User: The target is a NUDIX hydrolase from the Terrabacteria group.

Target sequence: MNTHCSYCGTAFAPDQPWPRACADCGNTSYRNPLPVAVILLPVDEGLLVQRRDIEPRRGELALPGGFIEVGESWQEAAVRELREETGVRTDVAGVRLFDALSAPDGTVLIFGLAAWTPSTALPPVAATAEATEFLVIDQAQELAFPLHTQVVARYFNGG

Starting binder: QPSDEEIVESRLWGAVQNIKEQVKEEEGKEAAIEALEYLKEKYKDDELGEEISKFLDEKIEEVKK

Computed backbone of the complex, before any changes:
């Protein structure tokens, strides 16, 4: 992947450093971090999490989230992923930036904080393609991904 | 040793701060008060229920101002 100039199709040298200037057409090719949106939804005294039903870390708890797609805001992506993975809905307008962190694997994670909701407003728990359940955690704990663990700890320890 | 007040504040900080800053801003004072009253009822029988109710009453009064 990314072995050829995006403009003219000429192959790059295998060890050519990024960004890559094409010897034939003179254009520069870039390799960019991938953007991920993740959502913190306060429910009662805690935060909504999901039990993963996909690799990696199947069976472990994580905050809902996924890649931000071209054509949507990061807030829209966070809300969309929440709905797709748990069935839970929240208003995009209520999502505020909580933190932005870089993962070692080259992703950039943008964590949004949604407006508080009572647990009585949540839909019945149901499995989705990516999660077997959602639940509410009421304290900091280890999650499937270190950056999720860090952000959840910040939420609970802030105050 | 943390006091009961400090324990309650730590437990409910995230929820209360969000209600005061986001729910109130987006849905108004009445919605924020309703959310805090919901939490009072939810935790009335908690081990620290008396302190929780006291803390939330203070936050309700803050929202009313």
């Amino acid at each position: 992947m990314n072995t050829h100039c995006s403009y003219c199709g000429t192959a790059f040298a295998p060890d050519q450093p990024w960004p890559r200037a094409c010897a034939d057409c003179g254009n520069t090719s870039y390799r960019n971090p991938l953007p991920v949106a993740v959502i913190l939804l306060p429910v009662d005294e805690g935060l909504l999490v999901q039990r993963r039903d996909i690799e990696p870390r199947r069976g472990e708890l994580a905050l809902p989230g996924g890649f931000i797609e071209v054509g949507e805001s990061w807030q829209e992506a966070a809300v969309r992923e929440l709905r797709e993975e748990t069935g839970v809905r929240t208003d995009v307008a209520g999502v505020r930036l909580f933190d932005a962190l870089s993962a070692p694997d080259g992703t950039v994670l943008i964590f949004g904080l949604a407006a508080w909701t009572p647990s009585t407003a949540l839909p019945p728990v149901a499995a989705t393609a990516e999660a077997t359940e959602f639940l509410v955690i009421d304290q900091a704990q280890e999650l499937a991904f270190p950056l999720h663990t860090q952000v959840v700890a910040r939420y609970f320890n802030g105050g | 040793q943390p006091s009961d007040e400090e324990i309650v504040e730590s437990r409910l900080w995230g929820a209360v701060q969000n209600i005061k800053e986001q729910v109130k801003e987006e849905e108004g004072k009445e919605a924020a008060i309703e959310a805090l009253e919901y939490l009072k009822e939810k935790y009335k029988d908690d081990e620290l229920g008396e302190e929780i109710s006291k803390f939330l009453d203070e936050k309700i009064e803050e929202v009313k101002k």

Reply: All structures and binding effects described here come from computation, not experiment.

User: In the first round, where does the binder's N18F variant land relative to the starting design?

Reply: Far below it, by prediction. N18, on helix 1, hydrogen-bonds to the backbone of target A114 and W116 and packs against A115 and W116. Phenylalanine is bulkier and cannot make those bonds, which probably explains why no reliable complex emerges.

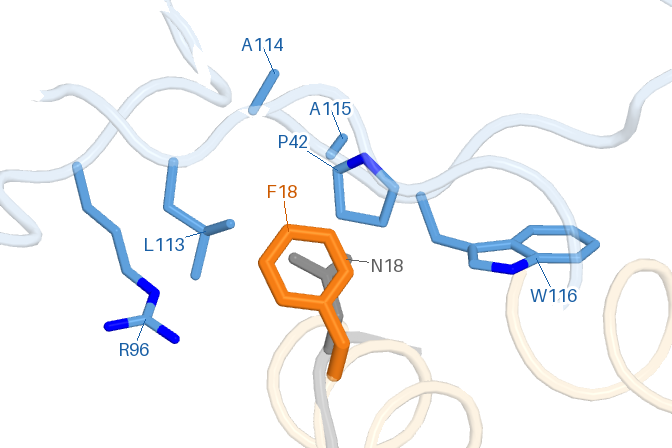
N18F near target A114, A115 and W116, with the old side chain gray, the new one orange and target residues blue. Throughout, dashed lines are the polar contacts of just the one model drawn; only those that persist from model to model count as bonds in the text.

User: Would K29E disrupt binding?

Reply: No, it is predicted to enhance binding. Neither lysine nor glutamate at this helix 2 position holds a steady contact with the target, so contacts do not explain the gain. The K29E variant becomes the reference, the design that further substitutions build on.

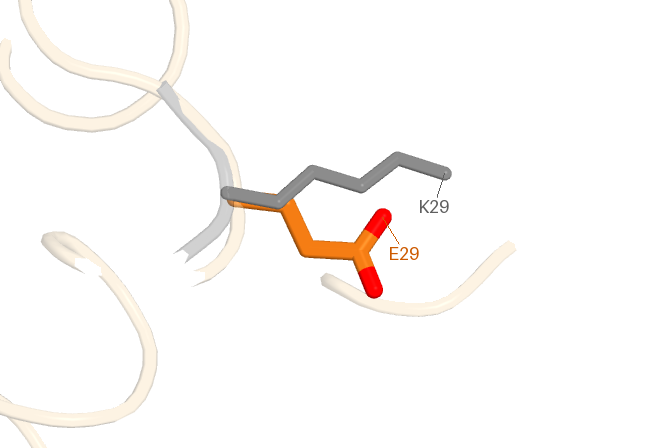
K29E, with no target residue close enough to draw.

User: Is the effect of Y38M on affinity positive, negative or null?

Reply: Strongly negative, as modelled. Y38, on helix 2, hydrogen-bonds to target D44 and S119 and packs against D44, W116 and P118. Methionine has neither ring nor hydroxyl, a likely reason the binder finds no convincing position.

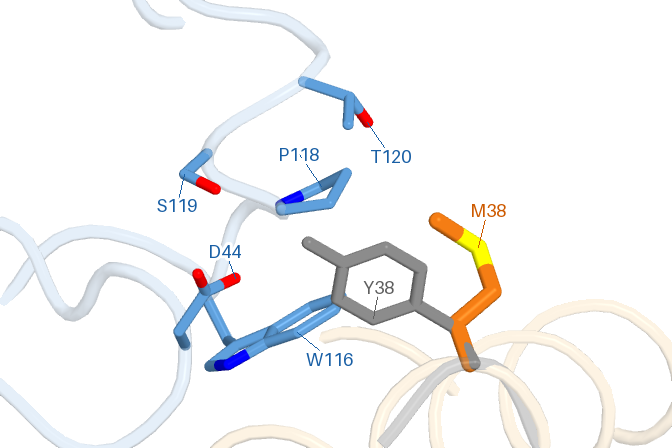
Y38M overlaid on the earlier pose, near target D44, W116, P118 and S119.

User: Where does Y38F land relative to the reference?

Reply: Far below it in the prediction, again without a dependable binding mode. Phenylalanine keeps the ring and removes only the hydroxyl, which suggests that packing is insufficient without the hydrogen bonds to target D44 and S119.

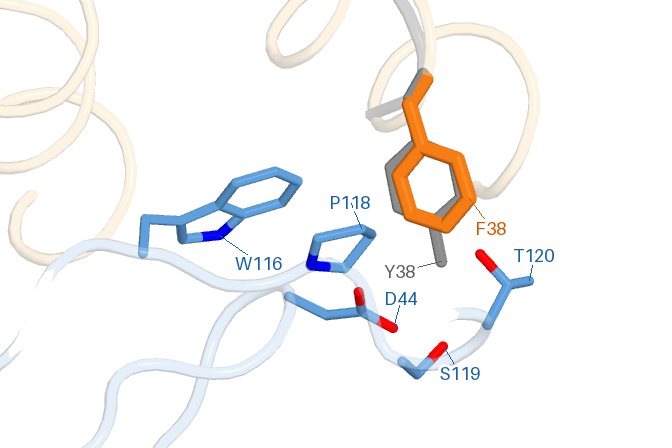
Y38F beside target D44, W116, P118 and S119.

User: Would W13Q/A35R disrupt binding?

Reply: Yes, severe disruption is predicted, and the binder's placement becomes uncertain. W13 on helix 1 rests against target G158, and A35 on helix 2 against target W116. Glutamine gives up a broad aromatic surface, while arginine may crowd a snug site. Either could be responsible.

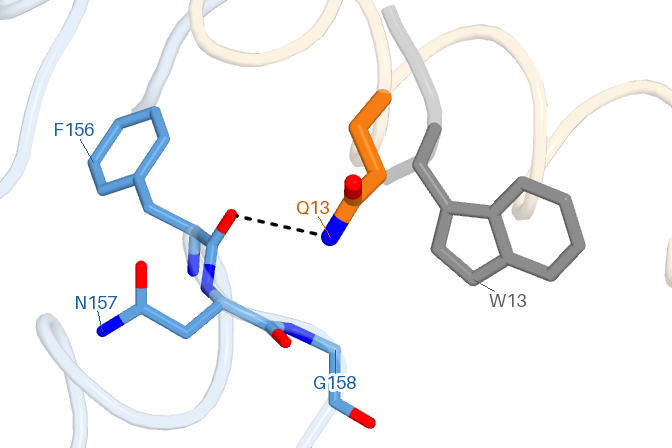
W13Q near target F156, N157 and G158.

User: What effect does R11A/A15G have on affinity?

Reply: A large negative one is computed, with no trustworthy complex. On helix 1, R11 forms a salt bridge with target E45, and A15 makes a backbone hydrogen bond to target Y155. Alanine removes the charge and glycine may loosen the helix, but their effects cannot be separated.

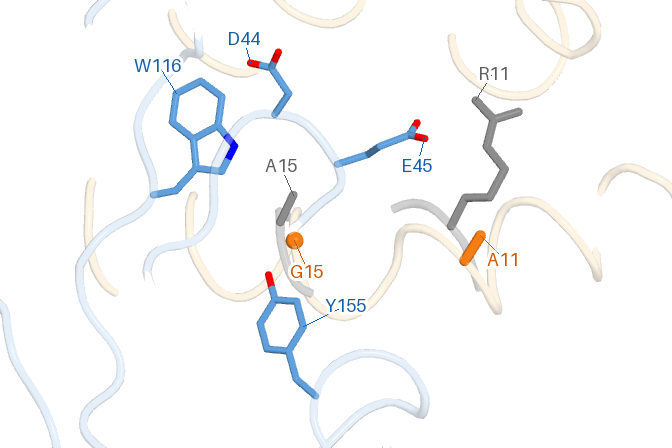
R11A/A15G overlaid on the earlier pose, near target D44, E45, W116 and Y155.

User: How does Q22K/Y38K compare with the reference?

Reply: It is predicted to fall far below, with no well-defined docking. Q22, on helix 1, hydrogen-bonds to the backbone of target G94 and packs against R96 and A115. Lysine there might be repelled by R96. However, replacing binder Y38 is already costly alone, so this says little about position 22.

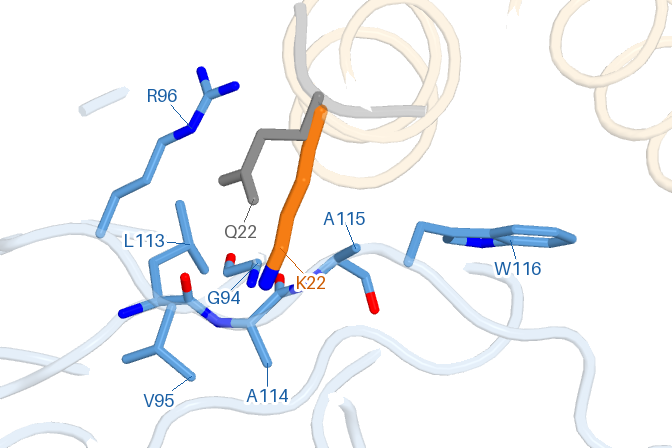
Q22K overlaid on the earlier pose, near target G94, R96 and A115.

User: Would E27Q/E58K disrupt binding?

Reply: No, modelled binding improves. Neither original glutamate has a stable target contact. Q27, on helix 1, now grazes target A115, while K58, on helix 3, still makes no lasting contact. Both make the binder less negative, but the contacts offer little explanation and neither can take sole credit. Both join K29E in the reference.

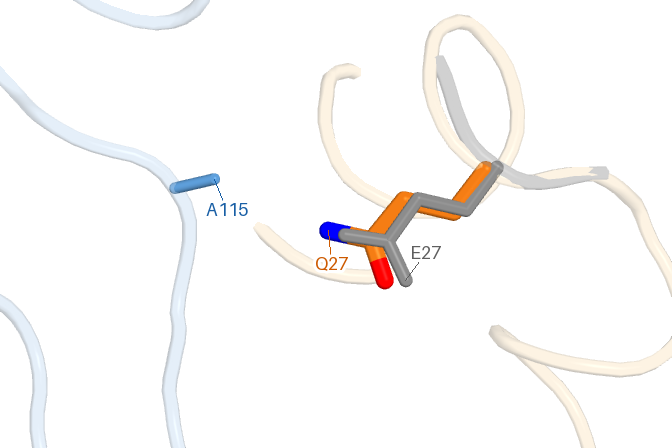
E27Q beside target A115.

User: On this reference, is Y38M positive, negative or null?

Reply: Strongly negative again, by prediction. The reference still has Y38 bonded to target D44 and S119, and with methionine the complex is unresolved. The added substitutions apparently cannot compensate for the tyrosine.

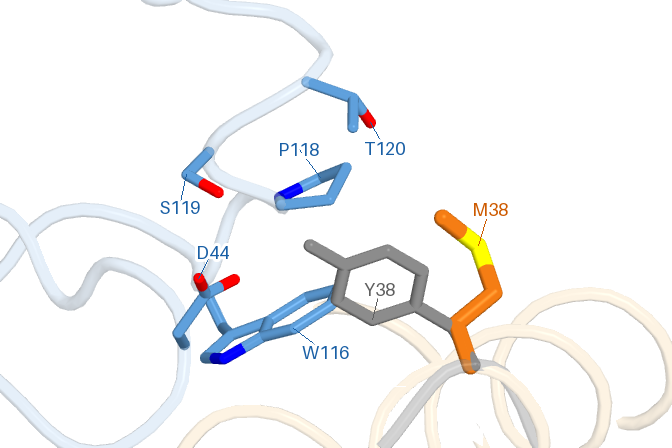
Y38M placed on the earlier pose, beside target D44, W116, P118 and S119.

User: Where does E25W land?

Reply: Below the reference in predicted binding. E25, on helix 1, forms a salt bridge with target R96, whereas tryptophan only brushes that arginine. Binder E26 gains packing against target G94, but this seemingly does not repay the lost charge pair.

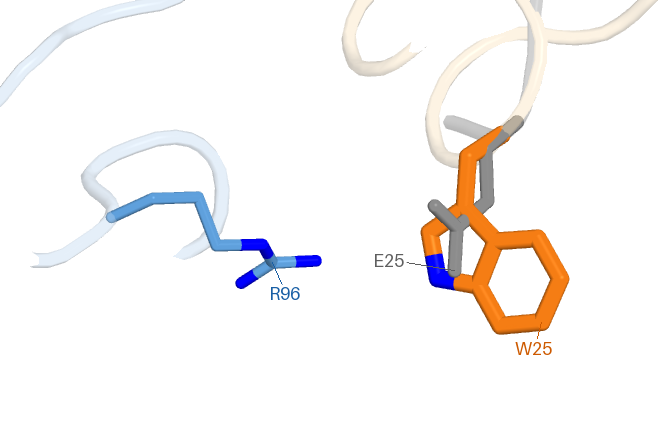
E25W next to target R96.

User: Would A15V/N18K disrupt binding?

Reply: Yes, heavily, according to the model, which cannot place the binder with confidence. A15's backbone bonds to target Y155, and branched valine may fit poorly there. Lysine lacks the amide with which N18 bonds to the backbone of target A114 and W116. That echoes N18F, though valine may contribute.

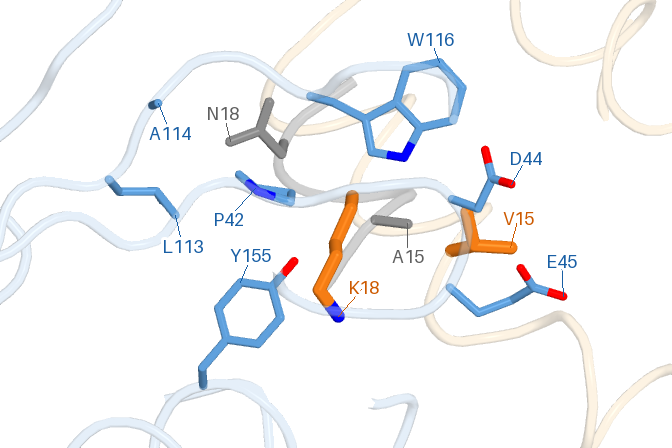
A15V/N18K near target A114, W116 and Y155.

User: Is A15L/E26R positive, negative or null for affinity?

Reply: The predicted effect is sharply negative, leaving no credible bound arrangement. In this reference E26, on helix 1, forms a salt bridge with target R96, so arginine would put like charges together. Leucine also adds bulk near target Y155. Either could cause the drop.

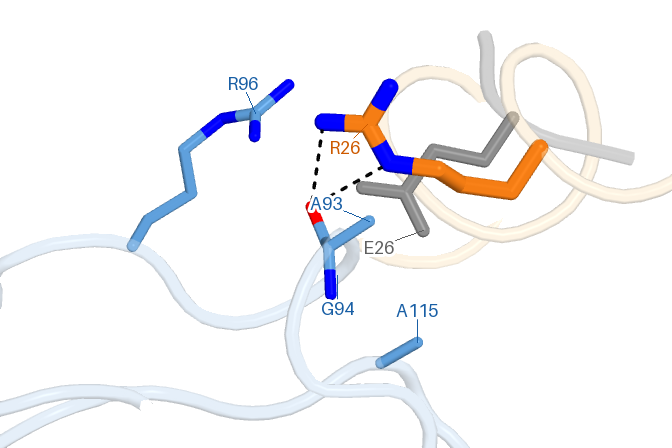
E26R near target G94, R96 and A115.

User: Where does V23I/Y43W fall relative to the reference?

Reply: Below it, as computed. Isoleucine on helix 1 skims target A115 and W116, as valine does, and tryptophan on helix 2 packs against target E45, as tyrosine does. However, binder R11 loses its salt bridge to E45 while binder K42 gains one. That rearrangement may be the cost, but it cannot be assigned to either substitution.

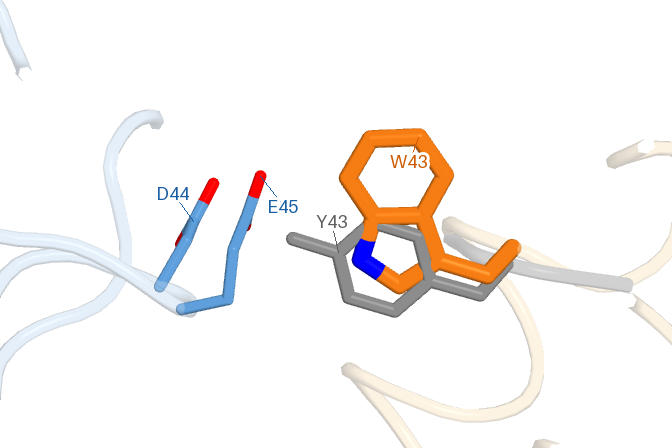
Y43W beside target D44 and E45.

User: Would E21R/E25V disrupt binding?

Reply: Yes, a major loss is predicted, with no clear binding mode. Both helix 1 glutamates engage target R96, E21 through a backbone hydrogen bond and E25 through a salt bridge. The pair removes two negative charges and adds a positive one, plausibly making this surface unwelcoming to R96.

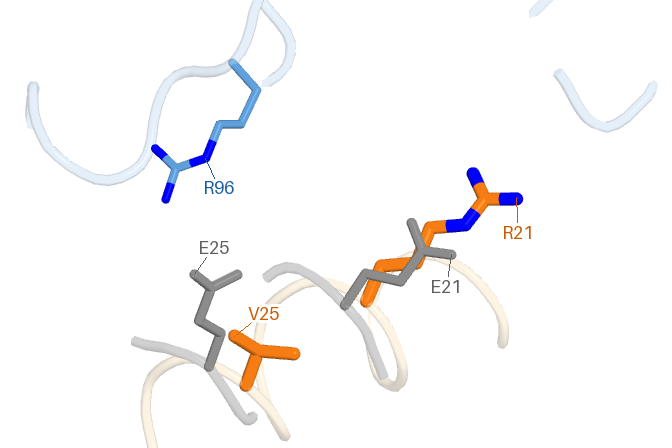
E21R/E25V around target R96.

User: What is the effect of S10I/Q22N on affinity?

Reply: Positive, by prediction. On helix 1, S10 lightly touches target F156, while isoleucine has no persistent contact. N22 keeps glutamine's hydrogen bond to the backbone of target G94 and its packing against R96 and A115, and adds packing on G94. The shorter amide may fit more snugly, though neither substitution is tested alone. Both enter the reference.

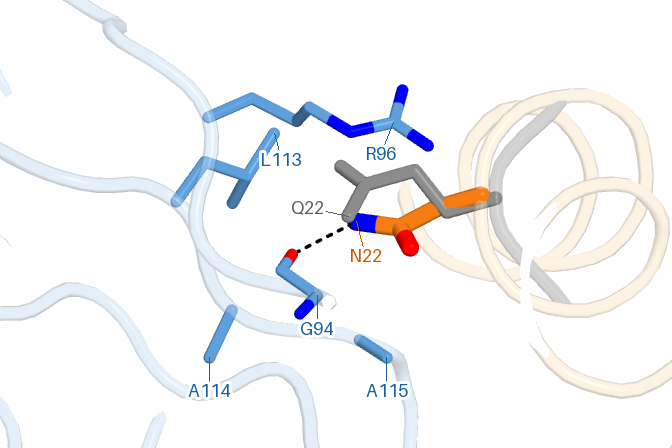
Q22N near target G94, R96 and A115.

User: Where does E26K/Y38M land?

Reply: Far below the reference in the model, with the docking left in doubt. E26 packs against target G94 and pairs with R96, which lysine would probably repel. Yet Y38M, which forfeits the bonds to target D44 and S119, could account for the whole drop.

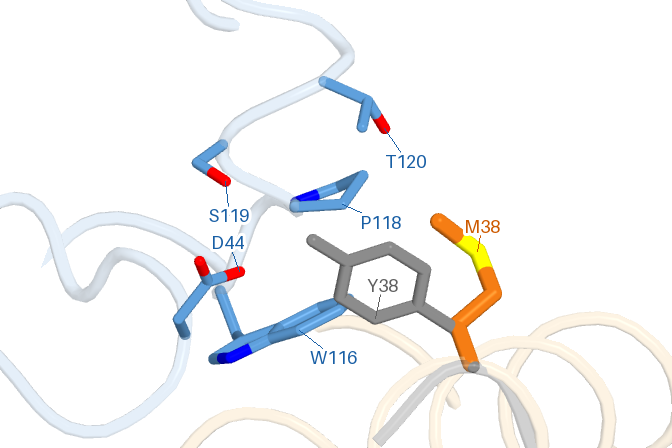
Y38M superimposed on the earlier pose, near target D44, W116, P118 and S119.

User: Would A15S/Y38F disrupt binding?

Reply: Yes, predicted binding suffers badly, and no firm placement is found. A15 now lies in light contact with target D44, E45, W116 and Y155, and serine adds polarity there. Losing the Y38 hydroxyl is damaging by itself, so serine's effect remains unknown.

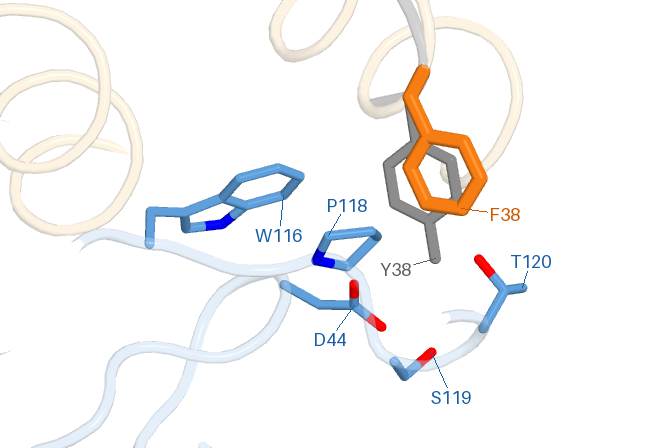
Y38F overlaid on the earlier pose, near target D44, W116, P118 and S119.

User: Is A35P positive, negative or null?

Reply: Strongly negative in the prediction, without a reliable complex. A35 packs against target W116 from within helix 2. Proline lacks the backbone NH that a helix uses, so it probably distorts the stretch that also carries binder Y38 and L39.

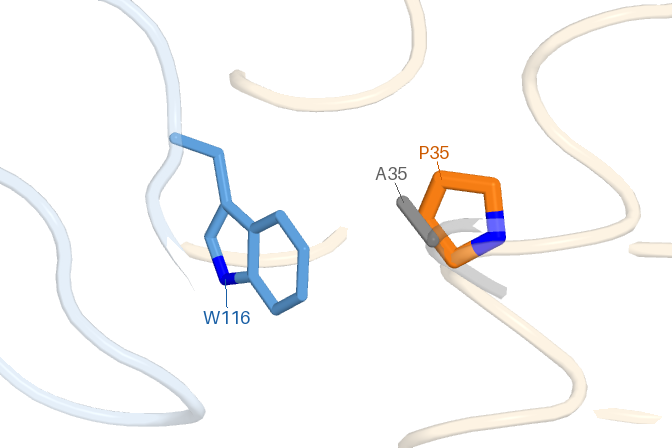
A35P against target W116.

User: Which design is best overall?

Reply: The one carrying S10I/Q22N/E27Q/K29E/E58K. It is predicted to bind far better than the start, with a confidently modelled interface.

Its sequence: QPSDEEIVEIRLWGAVQNIKENVKEEQGEEAAIEALEYLKEKYKDDELGEEISKFLDKKIEEVKK

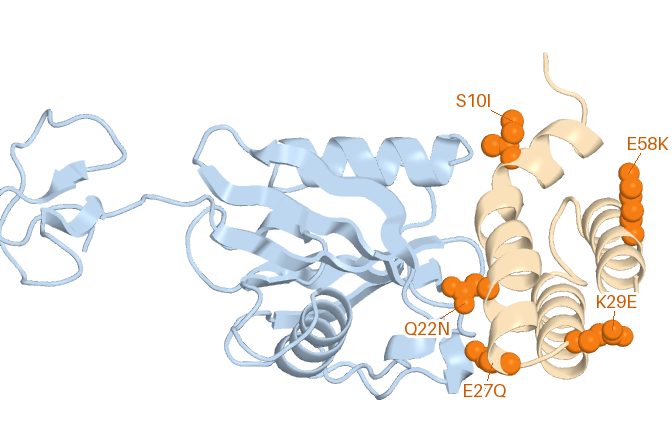
The final complex, with the target pale blue, the binder pale orange and side chains that differ from the start as orange spheres.

User: What does this target want from a binder?

Reply: The predictions favor two helices that surround target W116 with nonpolar side chains, here binder I19, V23, A35 and L39, alongside precise polar contacts. The clearest preference is tyrosine at binder position 38, bonding to target D44 and S119. Asparagine at 18 and an amide at 22, asparagine in the best design, suit the target's exposed backbone at A114, W116 and G94.

They also favor complementary charges: binder E25 and E26 facing target R96, R11 facing target E45, and K42 facing target D44. Binder Y43 packs against target E45, W13 against target G158, and G14's backbone bonds to target Y155, though none of these is tested alone.

The predictions argue against replacing binder Y38 or N18, trading E25 for tryptophan, or putting proline at 35. On weaker evidence from paired substitutions, they also disfavor positive charges near target R96 and bulk at binder positions 15 and 35.